Researcher: A tryptophan flanked by asparagines sits in the site on our target, a carbohydrate-binding family 25 protein from Eubacteriales. The binder is a nanobody.

The target sequence is: MDIRESHPTIDMRNNYSADESAGVTVYPTPITQGEHINVIYNGLLAKSGADGIWLHYGFGPHNNWHDVKDLKMFKTGRGWEHTFQVTDPTRLNFCFKDSANNWDNNNGLNWSFEIHHGKTY

The starting nanobody is: QVQLQESGGGLVQPGGSLRLSCAASGFTLSDYSNRWYRQAPGEEREFVAFISRSGSYTNYADSVKGRFTISRDNGKNTLYLQMNSLKPEDTAVYFCVAQRGPFDNSWGQGTQVTVSS

Modelled complex:
Amino acid sequence: MDIRESHPTIDMRNNYSADESAGVTVYPTPITQGEHINVIYNGLLAKSGADGIWLHYGFGPHNNWHDVKDLKMFKTGRGWEHTFQVTDPTRLNFCFKDSANNWDNNNGLNWSFEIHHGKTY
Amino acid sequence: QVQLQESGGGLVQPGGSLRLSCAASGFTLSDYSNRWYRQAPGEEREFVAFISRSGSYTNYADSVKGRFTISRDNGKNTLYLQMNSLKPEDTAVYFCVAQRGPFDNSWGQGTQVTVSS
Repeated sequence: MDIRESHPTIDMRNNYSADESAGVTVYPTPITQGEHINVIYNGLLAKSGADGIWLHYGFGPHNNWHDVKDLKMFKTGRGWEHTFQVTDPTRLNFCFKDSANNWDNNNGLNWSFEIHHGKTY
Repeated sequence: QVQLQESGGGLVQPGGSLRLSCAASGFTLSDYSNRWYRQAPGEEREFVAFISRSGSYTNYADSVKGRFTISRDNGKNTLYLQMNSLKPEDTAVYFCVAQRGPFDNSWGQGTQVTVSS
């Protein structure tokens, strides 16, 4: 199955973002304000056998987050995932932690996505 | 003031062994999860090994599993990487990392490991 050509029939120009070395997938991207997005995590904590993983996320500048929250992720056949609505108009920033306060912050970069206004053109 | 200092790198023949050390000062290493990364010239940084805050839990990149062992001596506030059965592909600068929260990362300056006959 050639994955490179499967996208034209589903409007996959706003496809997923996958950081395969870090084990993170975000769908759909680019993120539009008001959309529900799905985050899937298969990174270091998951590979290390964590019994629970939380998405630690916030909004605003990538180096100074506001409205920080923790969402407990669900283990599925695709990894650890959570779907939620993105209503803030700025940036989405996140990393992960497990139940024992081990963190995966992508070597300090975290994951950061611009949130588009839906009708910016 | 808060520092990680790697040591123990060097030149070694294939099949040889090295033990890397990473001494922490200015903070308690076991309050953090700790990692080793490596970077070869022209390559991106590559994950090598992980040890949890408690030390009870470790993980390794597939390329080093069975050959490398991460450990920590809390009394010496020092992280270790024992590297056995070294291969030319292991040639890189090795970095230790202590990580807590989204912004609290401490990186060492790195130590060169060269595996060459």

Modeller: That is target Trp103, numbering each chain sequentially, with no antibody scheme. All structures here, and every gain or loss in binding, are computed rather than measured. Each candidate carries substitutions in the binder and is compared with the template, the best design so far.

Researcher: Binder Gly101, in CDR3, makes a backbone hydrogen bond to target Asn105. Which way does binding move with glycine 101 to valine?

Modeller: Predicted binding deteriorates sharply. No reliable pose emerges, so I can only infer that the loop needs glycine's small size or backbone freedom.

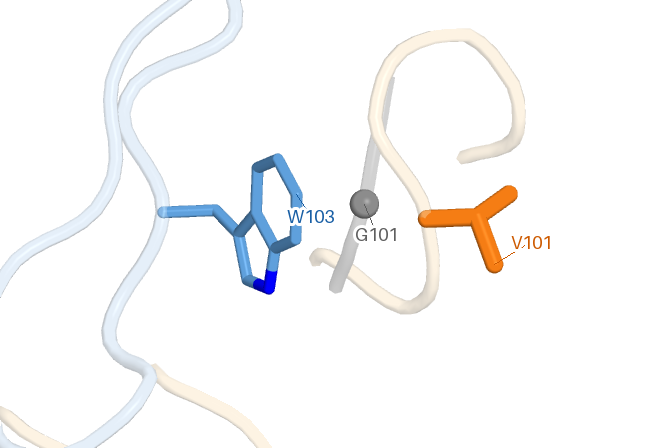
Glycine 101 to valine near target Trp103, with the old residue gray, the new one orange and target residues blue. Here and below, any dashes link polar atoms that lie close in one sampled model; a bond that most other predictions lack is treated as absent in the text.

Researcher: Binder Phe50 rests on target Leu44, Ser48 and Asn102, and binder Asn105 hydrogen-bonds to the target's own Asn105. Does phenylalanine 50 to leucine with asparagine 105 to glutamine improve binding?

Modeller: No, predicted binding declines, and the pose is uncertain. Leucine may cover less surface, or glutamine may overreach the hydrogen bond.

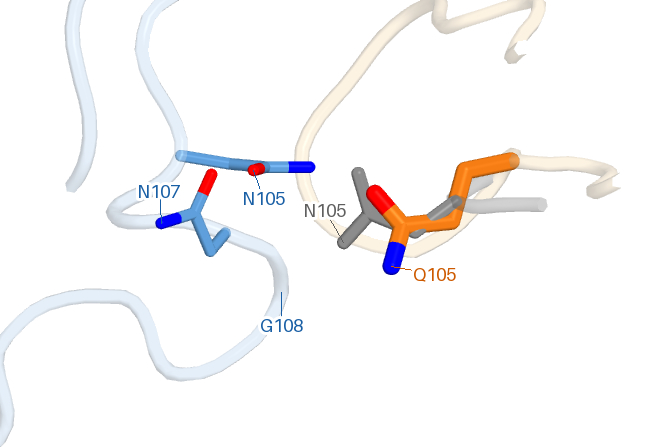
Asparagine 105 to glutamine, with target Asn105, Asn107 and Gly108.

Researcher: Binder Gln99 packs against target Asn105 and hydrogen-bonds to its backbone and side chain. Binder Asn105 bonds to it too. Does glutamine 99 to arginine with asparagine 105 to serine leave binding unchanged?

Modeller: No, computed binding falls steeply, with no dependable pose. Altering both partners of target Asn105 may dismantle those bonds, though neither substitution can be singled out.

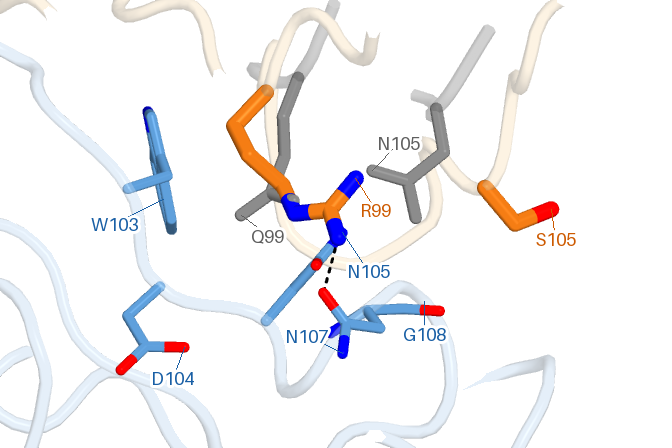
Glutamine 99 to arginine and asparagine 105 to serine, with target Trp103, Asn105 and Asn107.

Researcher: Binder Phe103 lies against target Asn63 and Trp65, while binder Phe50 covers the patch around target Leu44. Could phenylalanine 50 to tryptophan with phenylalanine 103 to valine weaken the interaction?

Modeller: Yes, it is predicted to weaken greatly. The new contacts are unresolved, but tryptophan may crowd its patch and valine may fall short of target Trp65.

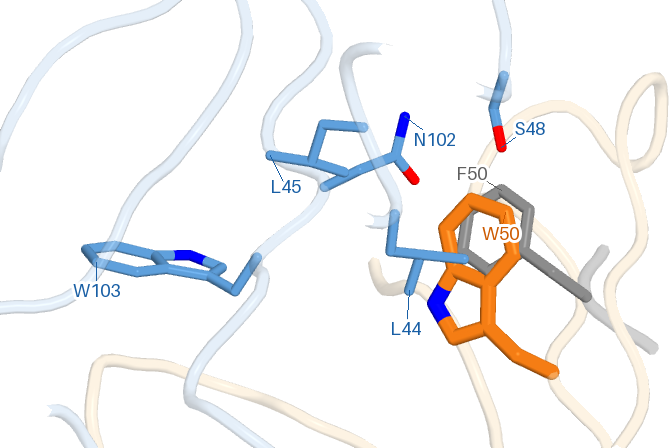
Phenylalanine 50 to tryptophan, with target Leu44, Ser48 and Asn102.

Researcher: In CDR2, binder Ser52 grazes target Asn102, and binder Asn59 sits against target Ser48. Is serine 52 to tyrosine with asparagine 59 to aspartate a downgrade?

Modeller: Yes, a large predicted downgrade, without a trustworthy pose. A bulky ring in little space, or a charge partly shielded from water, could be responsible.

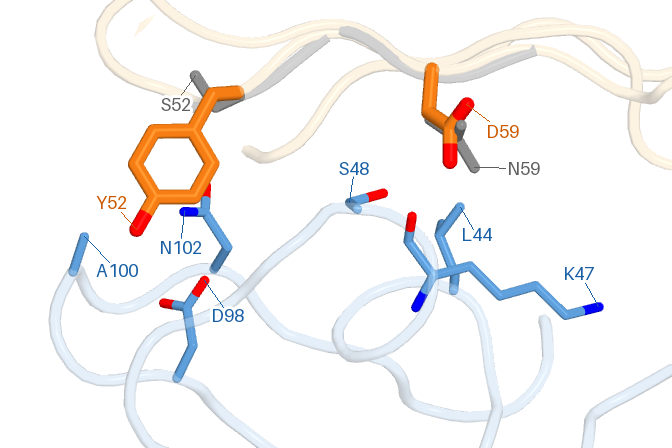
Serine 52 to tyrosine and asparagine 59 to aspartate, overlaid on the template's pose near target Lys47, Ser48 and Asn102.

Researcher: Binder Gly101 bonds to target Asn105, and binder Phe103 meets target Asn63 and Trp65. Can I order glycine 101 to aspartate with phenylalanine 103 to histidine without losing binding?

Modeller: No, binding is expected to drop heavily, and no clear arrangement emerges. Losing glycine could suffice, as it does with valine, but the more polar histidine may also contribute.

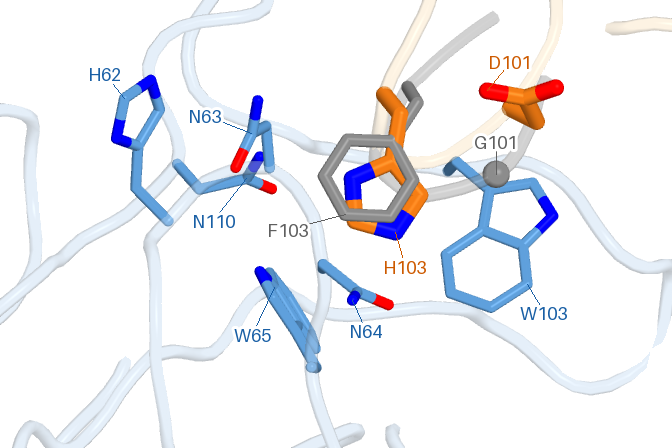
Glycine 101 to aspartate and phenylalanine 103 to histidine, with target Asn63, Trp65 and Trp103.

Researcher: Binder Arg35 touches target Leu44 and hydrogen-bonds to the backbone of target Trp103, while binder Gln99 bonds to target Asn105. Which direction does binding take with arginine 35 to leucine and glutamine 99 to leucine?

Modeller: Predicted binding improves, and this candidate becomes the template. Leu35 only brushes target Leu44, while Leu99 packs against target Trp103 and Asn105. The old side chains' hydrogen bonds go, as do binder Gly101's bond and binder Trp107's contact with target Asn107. Nonpolar packing beside the target's tryptophan plausibly outweighs polar groups that are costly to bury, though the credit belongs to the pair.

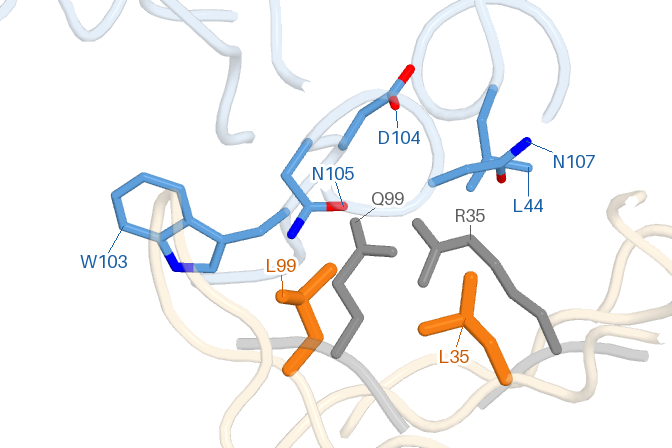
Arginine 35 to leucine and glutamine 99 to leucine, with target Leu44, Trp103 and Asn105.

Researcher: Binder Phe50 now rests on target Leu44 and Asn102, and binder Gly101 skims target Trp103 and Asn105. Does phenylalanine 50 to glycine with glycine 101 to arginine improve on this template?

Modeller: No, modelled binding declines severely, leaving no credible pose. The pair probably opens a gap at one position and crowds the other.

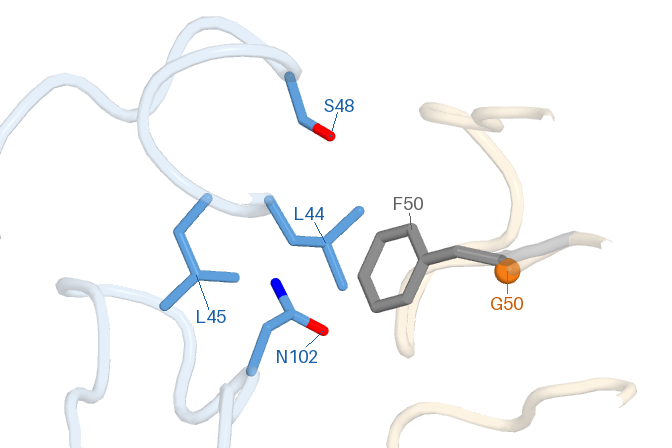
Phenylalanine 50 to glycine, overlaid on the template's pose near target Leu44, Ser48 and Asn102.

Researcher: Binder Tyr57 leans on target Ser48. Does tyrosine 57 to methionine leave binding unchanged?

Modeller: No, predicted binding goes up, making this the template. Met57 lies across target Ser48 and Gly49. Binder Phe50 regains target Ser48, while binder Asn59 loses a contact with target Leu44. A flexible side chain may follow the end of this target helix better than a rigid ring.

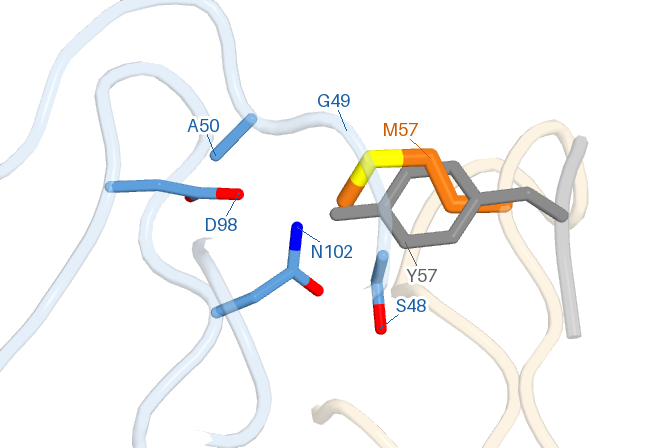
Tyrosine 57 to methionine, with target Ser48, Gly49 and Ala50.

Researcher: Binder Arg53 hydrogen-bonds to the backbone of target Ala100, packs against target Asn101, and bonds through its own backbone to target Asn102. Could arginine 53 to tyrosine weaken the interaction?

Modeller: Yes, the prediction is much weaker binding. Tyr53 keeps the backbone bond to target Asn102, but rests on Ala100 without bonding to it and leaves Asn101. The ring may be the wrong shape to sit against that asparagine.

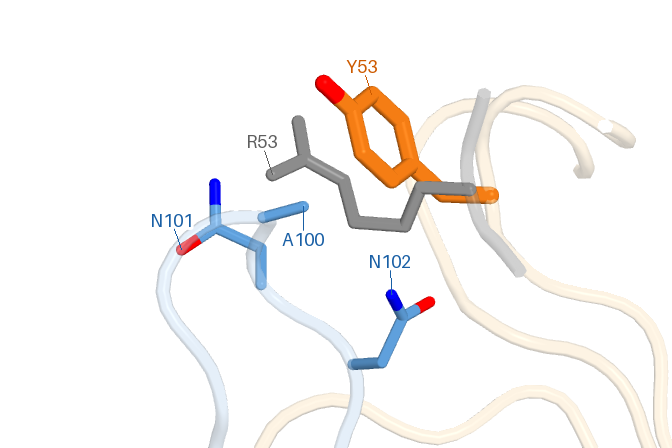
Arginine 53 to tyrosine, with target Ala100, Asn101 and Asn102.

Researcher: With Arg53 back along that stretch, and binder Asn59 hydrogen-bonding to target Ser48, is arginine 53 to isoleucine with asparagine 59 to glutamine a downgrade?

Modeller: No, it is a predicted upgrade and the new template. Ile53 keeps the contact with target Asn101 and the backbone bond to Asn102, so the bond to Ala100 appears dispensable. Gln59 packs against target Leu44 and Lys47 and bonds to the latter's backbone. Binder Arg45 gains a backbone bond to target Asn107, while binder Phe50 loses contact with target Leu45. Glutamine's longer reach may help, but neither substitution is tested alone.

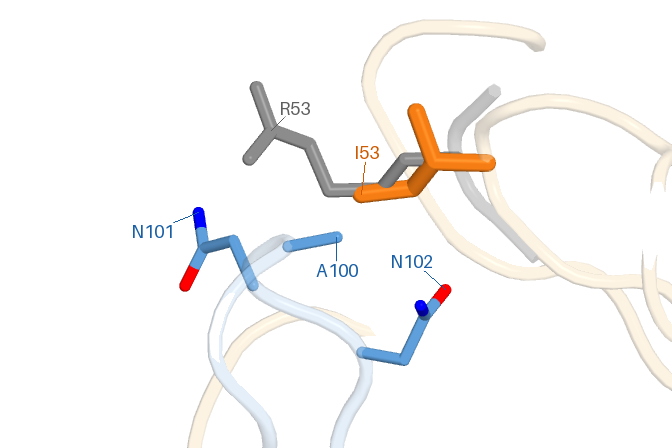
Arginine 53 to isoleucine, with target Ala100, Asn101 and Asn102.

Researcher: Binder Ser33, in CDR1, sits against target Asn102, and binder Phe103 against target Asn63 and Trp65. Can I order serine 33 to tyrosine with phenylalanine 103 to tyrosine without worrying about binding?

Modeller: No, expected binding drops sharply. There is no convincing pose to inspect, but both substitutions add bulk where room may be scarce.

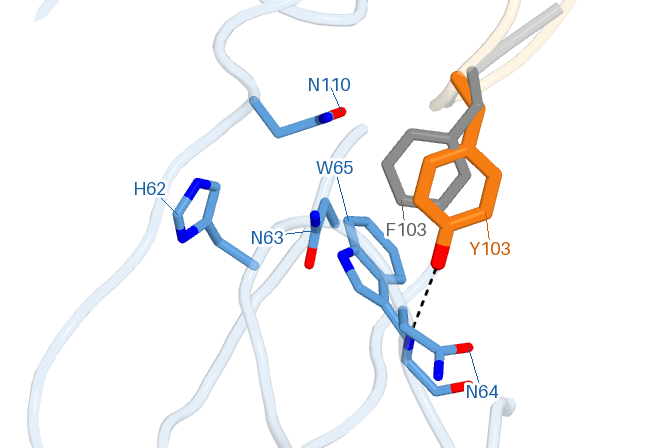
Phenylalanine 103 to tyrosine, with target Asn63, Trp65 and Asn110.

Researcher: Binder Ser52 and Thr58 only graze target Asn102 and Ser48, respectively. Which way does binding go with serine 52 to aspartate and threonine 58 to phenylalanine?

Modeller: Computed binding deteriorates greatly. Asp52 still grazes target Asn102, and Phe58 makes no consistent contact. Binder Ile53 and Trp107 pick up target Asn102 and Asn107, respectively, while binder Arg45 loses its bond. These shifts do not explain so large a loss.

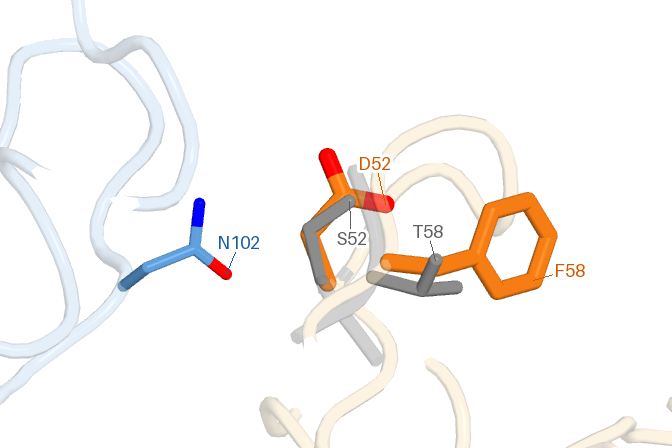
Serine 52 to aspartate and threonine 58 to phenylalanine, with target Asn102.

Researcher: Binder Gly101 still skims target Trp103 and Asn105. Does glycine 101 to isoleucine improve binding?

Modeller: No, predicted binding declines steeply. Ile101 scarcely reaches target Asn105, and binder Leu99 loses that residue. Binder Arg45's bond also goes, although binder Ile53 and Trp107 gain contacts. The side chain may displace the loop without adding useful packing.

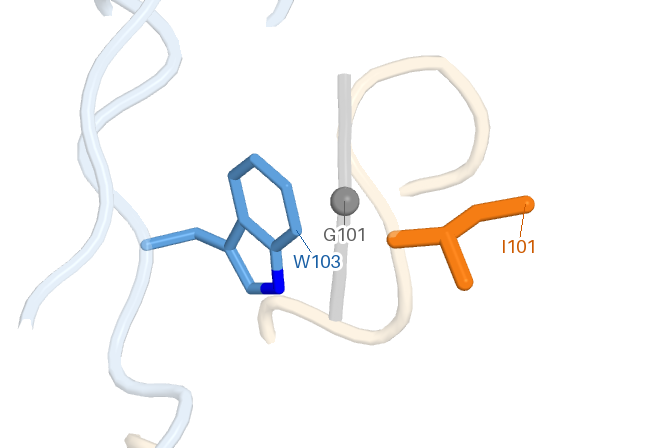
Glycine 101 to isoleucine, with target Trp103.

Researcher: Does serine 33 to leucine, at the contact with target Asn102, leave binding unchanged?

Modeller: No, modelled binding goes far down. Leu33 still meets target Asn102, but binder Phe50 loses that residue and binder Gln59 loses target Leu44. The larger side chain probably pushes other binder residues off the surface.

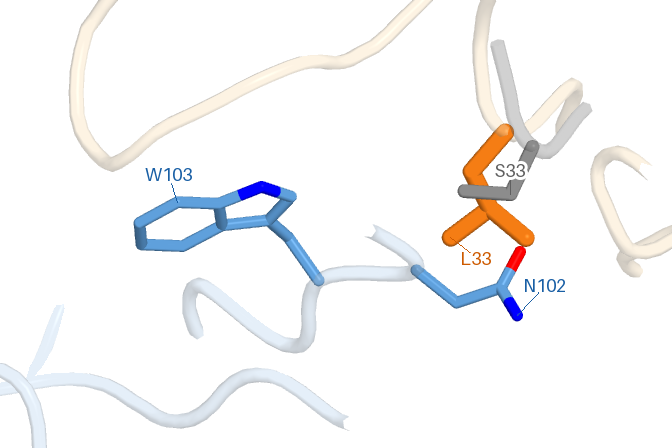
Serine 33 to leucine, with target Asn102 and Trp103.

Researcher: Binder Pro102 nestles among target His56, Trp65, Cys95 and Trp103, with backbone bonds to target Asn105 and Asn110. Could proline 102 to serine weaken the interaction?

Modeller: Yes, it is expected to weaken severely. Ser102 keeps both bonds but packs only against target Trp65. Proline's ring probably matters because it fills this largely aromatic pocket and stiffens the loop.

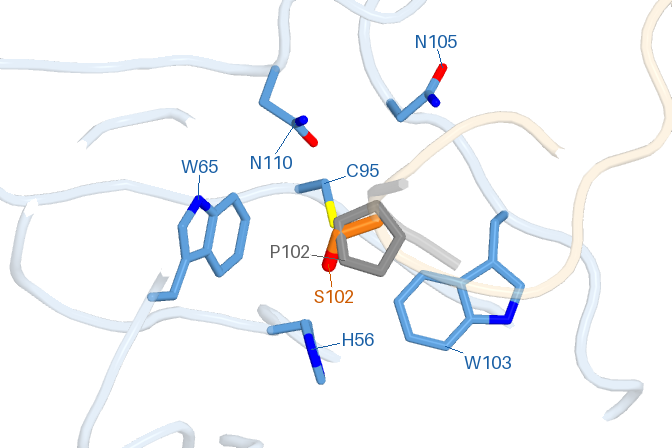
Proline 102 to serine, with target His56, Trp65, Cys95 and Trp103.

Researcher: Given that binder Gly101 only lightly touches target Trp103 and Asn105, should glycine 101 to tyrosine count as a downgrade?

Modeller: Yes, a large one in the predictions. Tyr101 hydrogen-bonds to target His56 and packs against it and Trp103, and binder Ile53 gains target Asn102. Yet binder Leu99 and Arg45 lose target Asn105 and Asn107, respectively, as with isoleucine. The added contacts apparently cannot repay the disturbed fit.

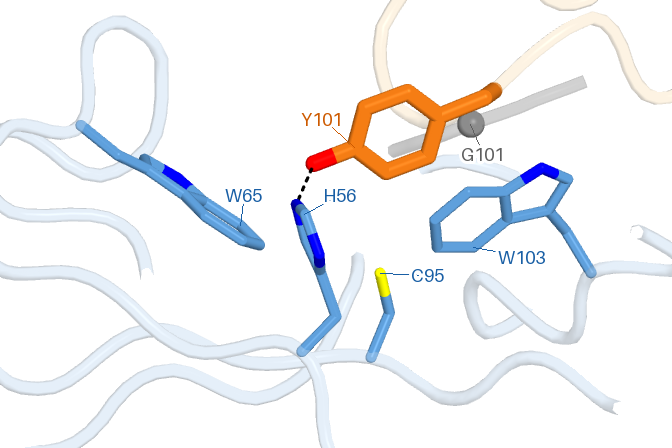
Glycine 101 to tyrosine, with target His56, Trp65, Cys95 and Trp103.

Researcher: Returning to binder Ser33 against target Asn102, can I order serine 33 to valine without losing binding?

Modeller: No, binding is predicted to drop. Val33 keeps that contact, but binder Gln59 stops packing against target Lys47. The loss is milder than with leucine, consistent with a size limit here.

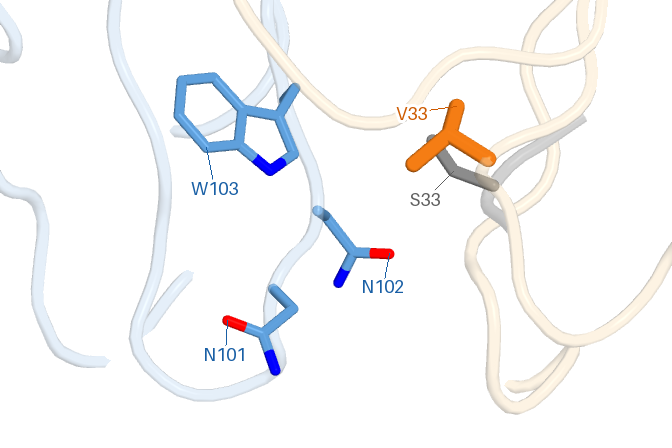
Serine 33 to valine, with target Asn101, Asn102 and Trp103.

Researcher: Which design is best overall?

Modeller: The one combining arginine 35 to leucine, arginine 53 to isoleucine, tyrosine 57 to methionine, asparagine 59 to glutamine and glutamine 99 to leucine. It is predicted to bind far better than the starting nanobody, with a confidently modelled interface.

Its sequence is: QVQLQESGGGLVQPGGSLRLSCAASGFTLSDYSNLWYRQAPGEEREFVAFISISGSMTQYADSVKGRFTISRDNGKNTLYLQMNSLKPEDTAVYFCVALRGPFDNSWGQGTQVTVSS

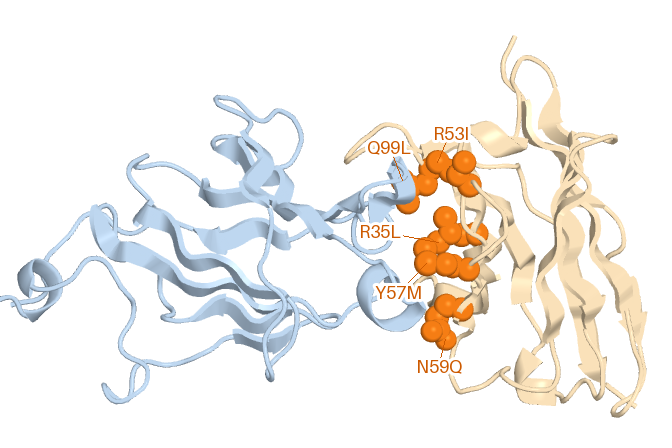
The whole final complex, with the target pale blue, the binder pale orange and side chains that differ from the start as orange spheres.

Researcher: What does this target want from a binder?

Modeller: In CDR3, the predictions favor Pro102 in the pocket lined by target Trp65 and Trp103, with Gly101 beside it. Binder Phe103 covers target Asn63 and Trp65, and binder Phe50 spans target Leu44 and Asn102. Both rings seem worth keeping, although they are only replaced alongside other substitutions. From the framework, Phe47 meets target Leu44, while Tyr37 and Arg45 meet target Asn107.

Around that core, the predictions favor nonpolar side chains without rings: leucines together at binder positions 35 and 99, near target Leu44 and Trp103, and methionine at 57 over target Ser48 and Gly49. They also favor isoleucine at 53 against target Asn101, paired with a glutamine at 59 that reaches the backbone of target Lys47.

They argue against adding a side chain at binder position 101, enlarging Ser33, putting tyrosine at 53, or giving up the packing of Pro102, even when its backbone hydrogen bonds survive.